# Mutating an antibody Fv against a CENP-V/GFA domain-containing protein

The target is a CENP-V/GFA domain-containing protein from Alphaproteobacteria.

Target sequence: MVKGACECGAITYEMGAELGPVTACHCSQCRKISGHFTAATPAPIEAVAIKGEVRWYRSSQRAQRGFCPTCGSYLFWEEFDGLLYLMAGAFEAPTGLQMDGHIYYGDKGDYYEVRDGLPRYQTGRKSQVIKD

Starting Fv, numbered sequentially along each chain: VH: EVQLVQSGAEVKKPGASVKVSCKASGYNPDIDKMHWVRQAPGQGLEWIGGIDTDLRLRIYRRKFQGRVTMTADTSTSTVYMELSSLRSEDTAVYYCARVEGYALAYWGQGTLVTVSS VL: DVQVTQSPSSLSASVGDRVTITCRSSQSINEDGGIYFMSWYLHKPGKAPQLLIYEASNRASGVPDRFSGSGSGTDFTLTISSLQPEDFATYYCMQSRRFPYTFGQGTKVEIK

Co-folded model of the target and the binder:
Amino acid sequence: MVKGACECGAITYEMGAELGPVTACHCSQCRKISGHFTAATPAPIEAVAIKGEVRWYRSSQRAQRGFCPTCGSYLFWEEFDGLLYLMAGAFEAPTGLQMDGHIYYGDKGDYYEVRDGLPRYQTGRKSQVIKD
Amino acid sequence: EVQLVQSGAEVKKPGASVKVSCKASGYNPDIDKMHWVRQAPGQGLEWIGGIDTDLRLRIYRRKFQGRVTMTADTSTSTVYMELSSLRSEDTAVYYCARVEGYALAYWGQGTLVTVSS
Amino acid sequence: DVQVTQSPSSLSASVGDRVTITCRSSQSINEDGGIYFMSWYLHKPGKAPQLLIYEASNRASGVPDRFSGSGSGTDFTLTISSLQPEDFATYYCMQSRRFPYTFGQGTKVEIK
Repeated sequence: MVKGACECGAITYEMGAELGPVTACHCSQCRKISGHFTAATPAPIEAVAIKGEVRWYRSSQRAQRGFCPTCGSYLFWEEFDGLLYLMAGAFEAPTGLQMDGHIYYGDKGDYYEVRDGLPRYQTGRKSQVIKD
Repeated sequence: EVQLVQSGAEVKKPGASVKVSCKASGYNPDIDKMHWVRQAPGQGLEWIGGIDTDLRLRIYRRKFQGRVTMTADTSTSTVYMELSSLRSEDTAVYYCARVEGYALAYWGQGTLVTVSS
Repeated sequence: DVQVTQSPSSLSASVGDRVTITCRSSQSINEDGGIYFMSWYLHKPGKAPQLLIYEASNRASGVPDRFSGSGSGTDFTLTISSLQPEDFATYYCMQSRRFPYTFGQGTKVEIK
């Protein structure tokens, strides 16, 4: 059983599903929505029990993004095919989460470097790995 | 054109396990999203679960939780479904299918698994 | 789980007939203006199922234009405008909006 919350506590969630790896996404939309890059782990939405009133922004035909309307914490990216991506920073420690790589690294912001030794993919996970 | 080729028919006793393979081949043989569906005699299609190799996510229908394991070997473009603690009601044809978009677009030929004492 | 109820369970028809099969889901499987998470399959004994329609209304590659799909929300329809001898089969709808994916119970289309 793993738990998380927004910064102010108005939104909480629990999940009984096993934690997947955390993947960082450096695409421009993810950078704009989060203020850096996102880091998230997916689960079936039915495996996540959410409490509180999430504000949803419909970001495309297939997805929406969930925020706390009180504190602005960015918590969820929901694909309408039944997957929910949980932002890693909102989990209560100890999380047991582990990063496994970086996607859309070709769109990375210019103000930071990543030196964690994990794979850095040009676009999706099957794309070319970017070397230094 | 993608082709999915499954391993051959199996006969098992109650309590045993079975592992069915599904190999993708052809022009674009990726196995990123592979699901399994079965059909017991006289019954409709029943979704068992699926694996997403990009997300490293395995999702199983609740009734199979604890008895099914799905794995993938991307170097051989092969996915596997292992079902343990077999019962007679697990007698069925088992299909693998590749998901494209939001549908089961390509299907394997099916593997008959018979569970009898 | 999202329940999908398919009707009729079976029907008898002749070559050339227009056939309509419906599926109803227990909850909406699309957002307004979004993706329709309903697909239709043809299944004959001894053969693998075959995708006919995806996203409610799009024909899969190689599927004849006599097959069409429509619907939204909770109600979806497969229509075969002029039944051919090869169309006698069992048809299934499937929702893919929520896990677990669920099929309708099937509609057996039999020759009269």

All structures and binding changes described here are computed predictions, not measurements.

## Heavy-chain I59M/light-chain S96Y

The starting Fv is the first template, meaning the best design so far. Heavy-chain I59 rests on target P44, and light-chain S96 grazes target D81. The I59M/S96Y variant shows poorer predicted binding and is dropped. Its position on the target is uncertain, so neither the more flexible methionine nor the bulkier tyrosine can be singled out.

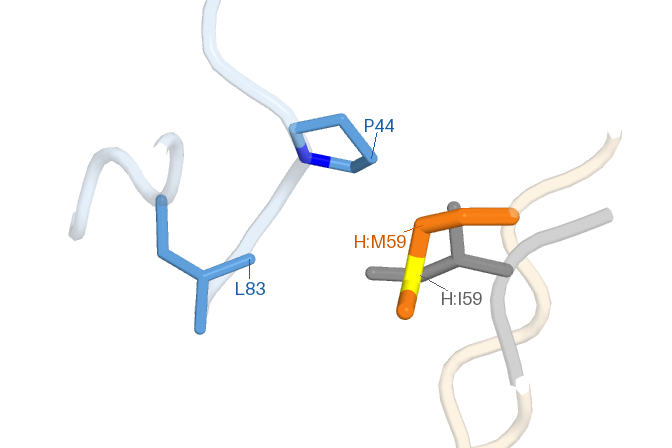
Heavy-chain I59M with target P44 and L83; close-ups show the old side chain in gray, the new one in orange and target residues in blue. The close-ups each come from a single predicted structure, whose polar contacts are dashed; the discussion ignores those that don't recur across predictions.

## Heavy-chain L55V/light-chain R97K

Heavy-chain L55 lies against target P42 and Y85. Light-chain R97 forms a salt bridge with target E78, leans on F80, and hydrogen-bonds to the F80 and G82 backbones. L55V/R97K is predicted to be roughly neutral for binding, and the template stays. Valine keeps both leucine contacts, while lysine only brushes target G82. Heavy-chain Y102 gains a hydrogen bond to the target E79 backbone, which, with the retained positive charge, may offset the lost arginine contacts.

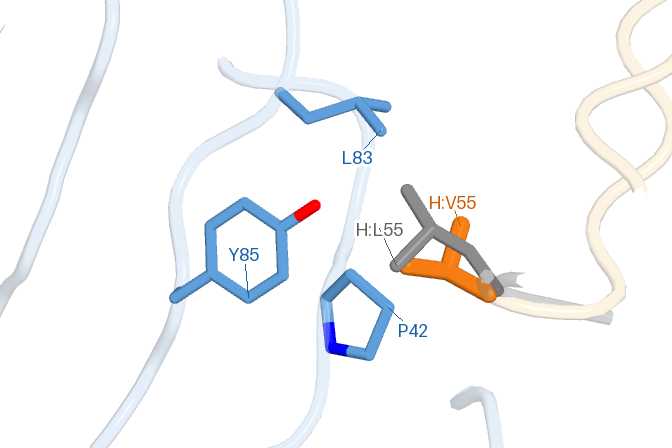
Heavy-chain L55V with target P42, L83 and Y85.

## Heavy-chain D54N/light-chain R97Y

Heavy-chain D54 meets target R125 through packing and a backbone hydrogen bond, and light-chain R97 pairs with target E78. The D54N/R97Y variant loses predicted affinity and is set aside. No reliable complex emerges. Each mutation removes a charge near an opposite one on the target, so either could contribute.

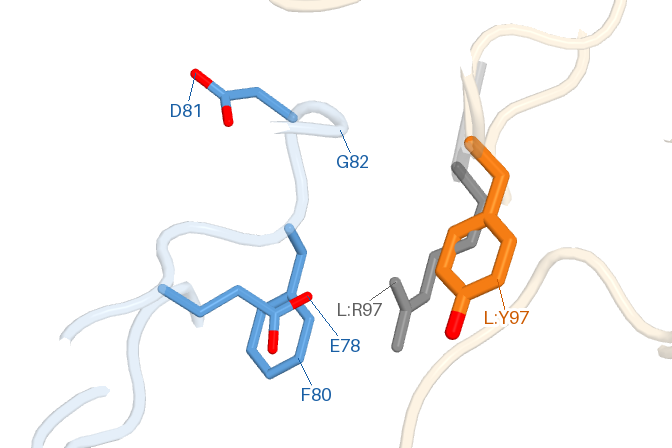
Light-chain R97Y with target E78, F80, D81 and G82.

## Light-chain R97I

Light-chain R97, which engages target E78, F80 and G82 from CDR-L3, now changes alone. The R97I variant shows poorer modelled binding and is not kept. Isoleucine retains only the backbone-to-backbone hydrogen bond with target G82. The tolerated lysine variant also lacks the salt bridge, so what matters may be a positive charge near this acidic stretch more than any one bond.

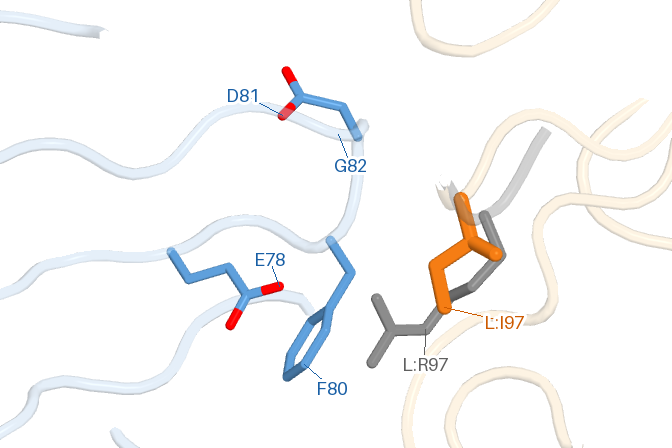
Light-chain R97I with target E78, F80, D81 and G82.

## Heavy-chain Y102K

Heavy-chain Y102, in CDR-H3, sits against target D81. Y102K is predicted to be strongly detrimental to binding, so the template stands. The variant cannot be placed with confidence. Although lysine could in principle pair with aspartate, the result suggests that charge does not replace the broad ring and hydroxyl of tyrosine here.

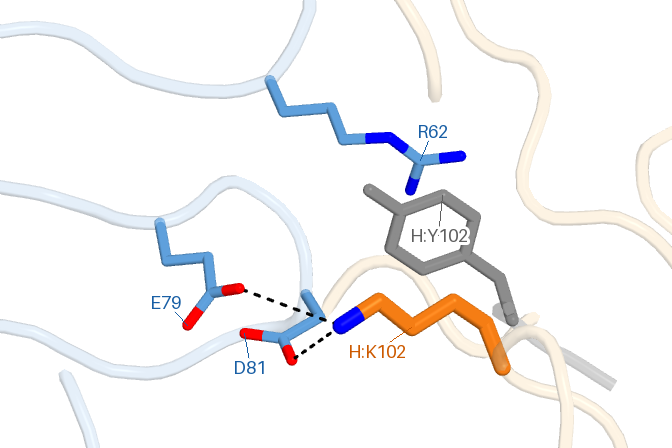
Heavy-chain Y102K with target R62, E79 and D81.

## Heavy-chain D32Q/light-chain R98Y

Heavy-chain D32 forms a salt bridge with target K126. Light-chain R98 bridges to target E46 and E78 and touches I45. The D32Q/R98Y variant loses much of its predicted affinity and is discarded. Its contacts are unresolved. Removing charge pairs from both chains at once is a plausible cause, though the share of each is unknown.

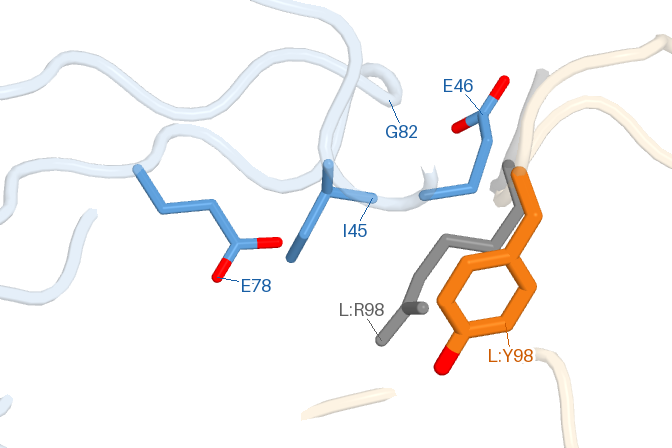
Light-chain R98Y with target I45, E46, E78 and G82.

## Heavy-chain A103S/light-chain G33L

Heavy-chain A103 has no lasting target contact, while light-chain G33 makes a backbone hydrogen bond to target Q61. The A103S/G33L variant shows essentially unchanged predicted binding and is not carried forward. Serine finds no partner either. Leucine reaches target F80 and makes a backbone hydrogen bond to target R58, but light-chain D32 and R97 lose their hydrogen bonds to those residues. The gains and losses may cancel.

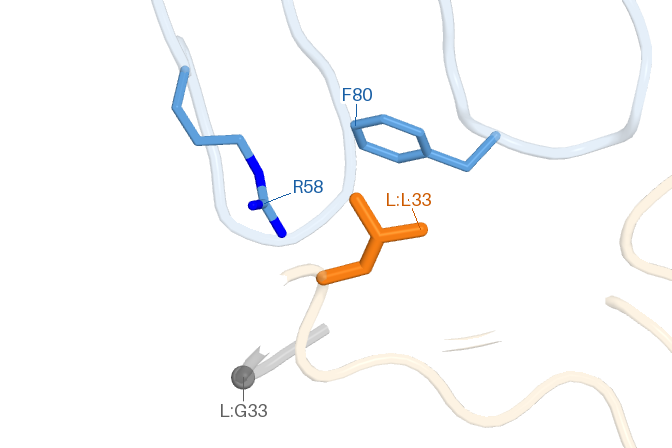
Light-chain G33L with target R58 and F80, the old binder laid onto the new pose.

## Heavy-chain L55S/light-chain F37W

Heavy-chain L55 covers target P42 and Y85, and light-chain F37 contacts target F80 and D81. L55S/F37W is expected to be highly detrimental to binding and is dropped. There is no dependable structure to inspect. Serine gives up nonpolar surface that valine largely preserves, and tryptophan may crowd its site, but the two effects cannot be separated.

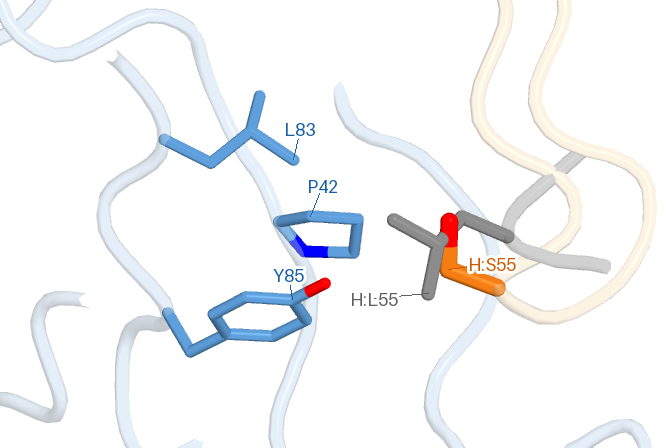
Heavy-chain L55S with target P42, L83 and Y85.

## Light-chain G34P/A56T

Light-chain G34, in CDR-L1, skims target R58 and Q61, while light-chain A56, in CDR-L2, has no steady partner. The G34P/A56T variant gains predicted affinity and becomes the template. Proline only grazes target Q61, threonine makes no consistent contact, and heavy-chain L55 loses its contact with target Y85. These contacts do not explain the gain. Proline may stiffen the loop, but either mutation could be responsible.

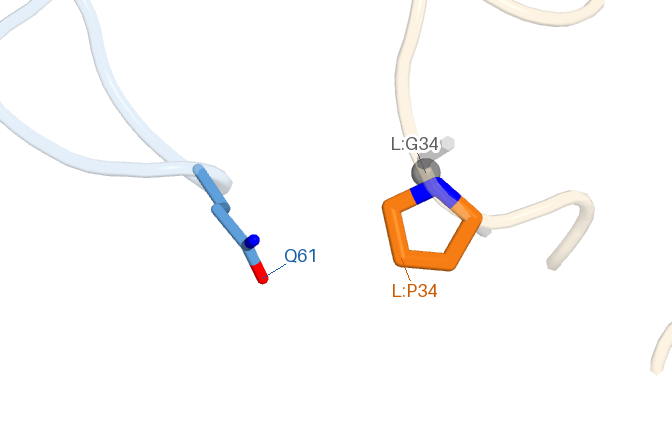
Light-chain G34P with target Q61, the old binder laid onto the new pose.

## Light-chain P34H/F37M

The new light-chain P34 has just a glancing contact with target Q61, and light-chain F37 lies on target F80 and D81. The P34H/F37M variant shows better predicted binding and takes over as the template, retaining A56T. Histidine fits against target R58, Q61 and F80, and methionine against target R62 and F80. Heavy-chain Y102 gains contacts with target R62 and E79, including a hydrogen bond to E79, while heavy-chain R58 loses a salt bridge to target E18. Broader packing around target F80 probably accounts for the benefit of the pair.

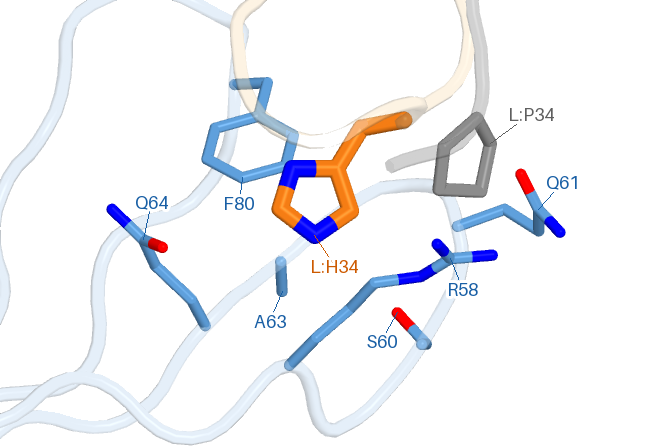
Light-chain P34H with target R58, S60, Q61, A63, Q64 and F80, the old binder laid onto the new pose.

## Light-chain I29T

Light-chain I29, in CDR-L1, makes no persistent contact with the target. I29T is predicted to be beneficial for binding and joins the template. Threonine makes none either, although heavy-chain D54 gains a salt bridge with target K126. The effect appears indirect, perhaps through loop shape or the way the Fv sits.

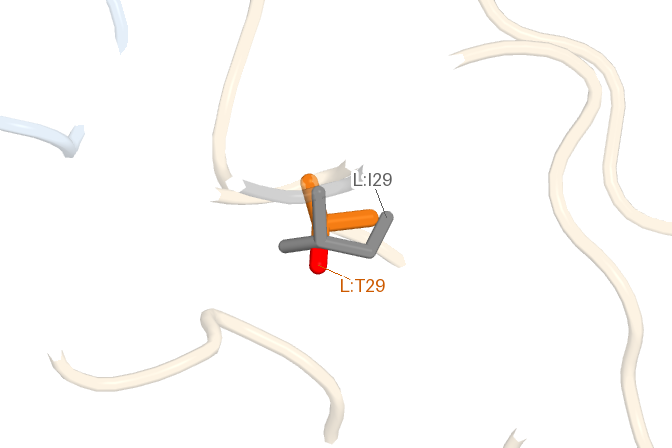
Light-chain I29T, with no target residue close enough to be drawn.

## Heavy-chain L57S

In the template, heavy-chain L57 of CDR-H2 nestles against target P42 and L83. The L57S variant suffers a large loss of predicted affinity and is discarded. Its binding mode is uncertain. A small polar serine probably cannot cover this hydrophobic patch as leucine does.

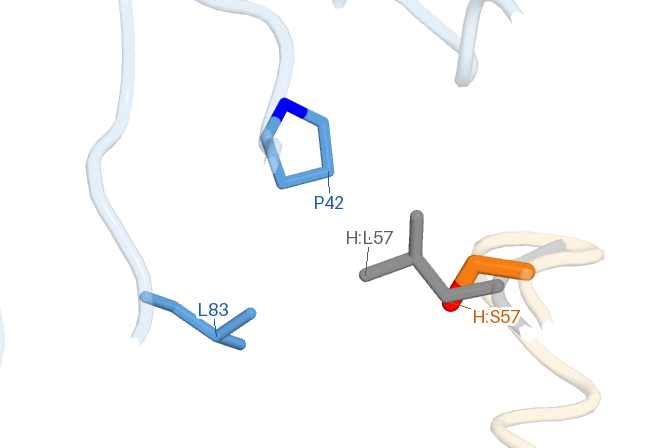
Heavy-chain L57S with target P42 and L83, the variant laid onto the earlier design's pose.

## Heavy-chain K33R/D54P

Heavy-chain K33 forms a salt bridge with target D81, while heavy-chain D54 touches target R125 and pairs with K126. The K33R/D54P variant shows poorer computed binding, leaving the template in place. Arginine keeps the bridge to target D81. Proline loses the one to target K126 and only brushes P21, D100 and R125, though heavy-chain D30 now pairs with K126. This points toward proline as the cause without isolating it.

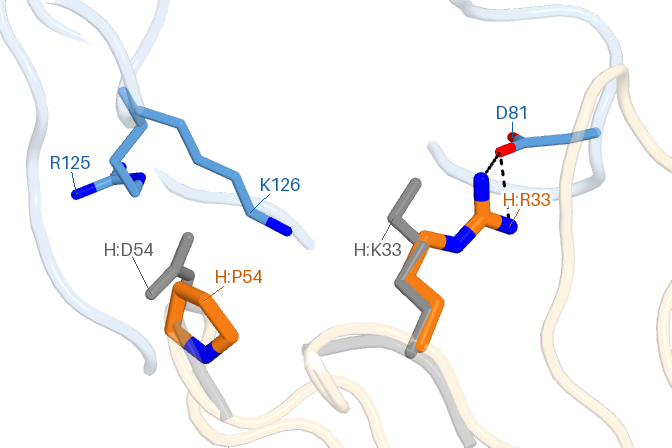
Heavy-chain K33R/D54P with target D81, R125 and K126.

## Heavy-chain I59L/light-chain F99K

Heavy-chain I59 contacts target P44, and light-chain F99 lies over target G82 and L83. I59L/F99K is predicted to be severely detrimental to binding and is not kept. No trustworthy arrangement is found. Putting a charge in place of a ring on nonpolar surface seems the harsher change, but both variants that alter heavy-chain I59 do worse, so leucine may also contribute.

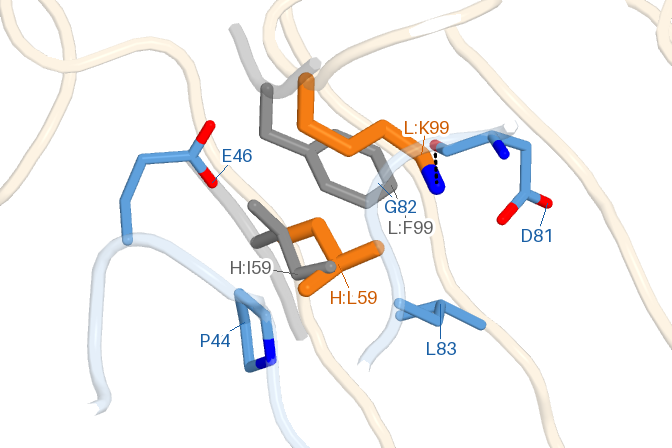
Heavy-chain I59L and light-chain F99K with target P44, E46, D81, G82 and L83.

## Light-chain G33L/H34Y

Light-chain G33 lightly touches target R58. Light-chain H34 hydrogen-bonds to that arginine and presses against both it and target F80. The G33L/H34Y variant loses predicted affinity and is dropped. Leucine again reaches target F80, but tyrosine holds no stable contact. Since G33L is tolerated alongside heavy-chain A103S, losing the histidine contacts is the likelier cause, although that comparison involves a different template.

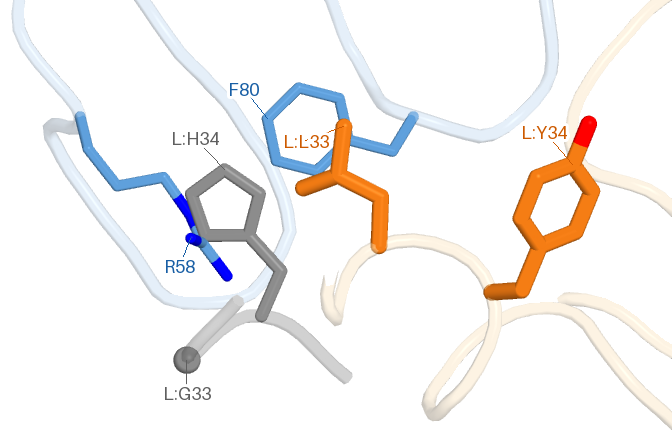
Light-chain G33L/H34Y with target R58 and F80, the old binder laid onto the new pose.

## The best design and what the target favors

The best design carries light-chain I29T/G34H/F37M/A56T with an unchanged heavy chain, and is predicted to bind far better than the starting Fv.

Final sequence: VH: EVQLVQSGAEVKKPGASVKVSCKASGYNPDIDKMHWVRQAPGQGLEWIGGIDTDLRLRIYRRKFQGRVTMTADTSTSTVYMELSSLRSEDTAVYYCARVEGYALAYWGQGTLVTVSS VL: DVQVTQSPSSLSASVGDRVTITCRSSQSTNEDGHIYMMSWYLHKPGKAPQLLIYETSNRASGVPDRFSGSGSGTDFTLTISSLQPEDFATYYCMQSRRFPYTFGQGTKVEIK

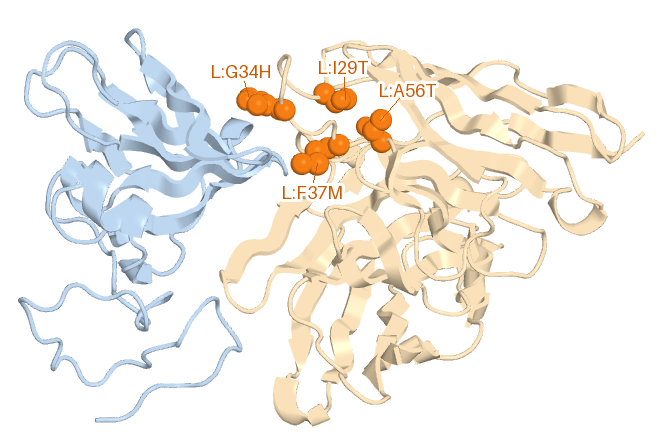
The whole final complex, with the target in pale blue, the binder in pale orange and the side chains that differ from the start as orange spheres.

The predictions favor nonpolar cover for target P42, P44, G82 and L83, supplied by heavy-chain L55, L57 and I59 and light-chain F99. The evidence is clearest for L57, while valine appears tolerable at heavy-chain 55.

Around that patch they favor complementary charges. Light-chain R97 and R98 face target E78, heavy-chain K33 faces target D81, and heavy-chain D32 and D54 face target K126. The final model also pairs light-chain E55 with target R62 and, once again, heavy-chain R58 with target E18. Heavy-chain 102 does much better as tyrosine than as lysine, even beside acidic residues.

The predicted gains all involve CDR-L1. Histidine at light-chain 34 and methionine at 37 together fit the surface around target R58, R62 and F80, and threonine at light-chain 29 helps without a direct contact. Light-chain T56 is carried along with no separate evidence of benefit.

The predictions argue most directly against serine at heavy-chain 57, lysine at heavy-chain 102 and isoleucine at light-chain 97. Paired mutations suggest, less firmly, avoiding neutral replacements for the salt-bridging residues, polar or charged groups on the hydrophobic patch, and larger rings at light-chain 34 and 37.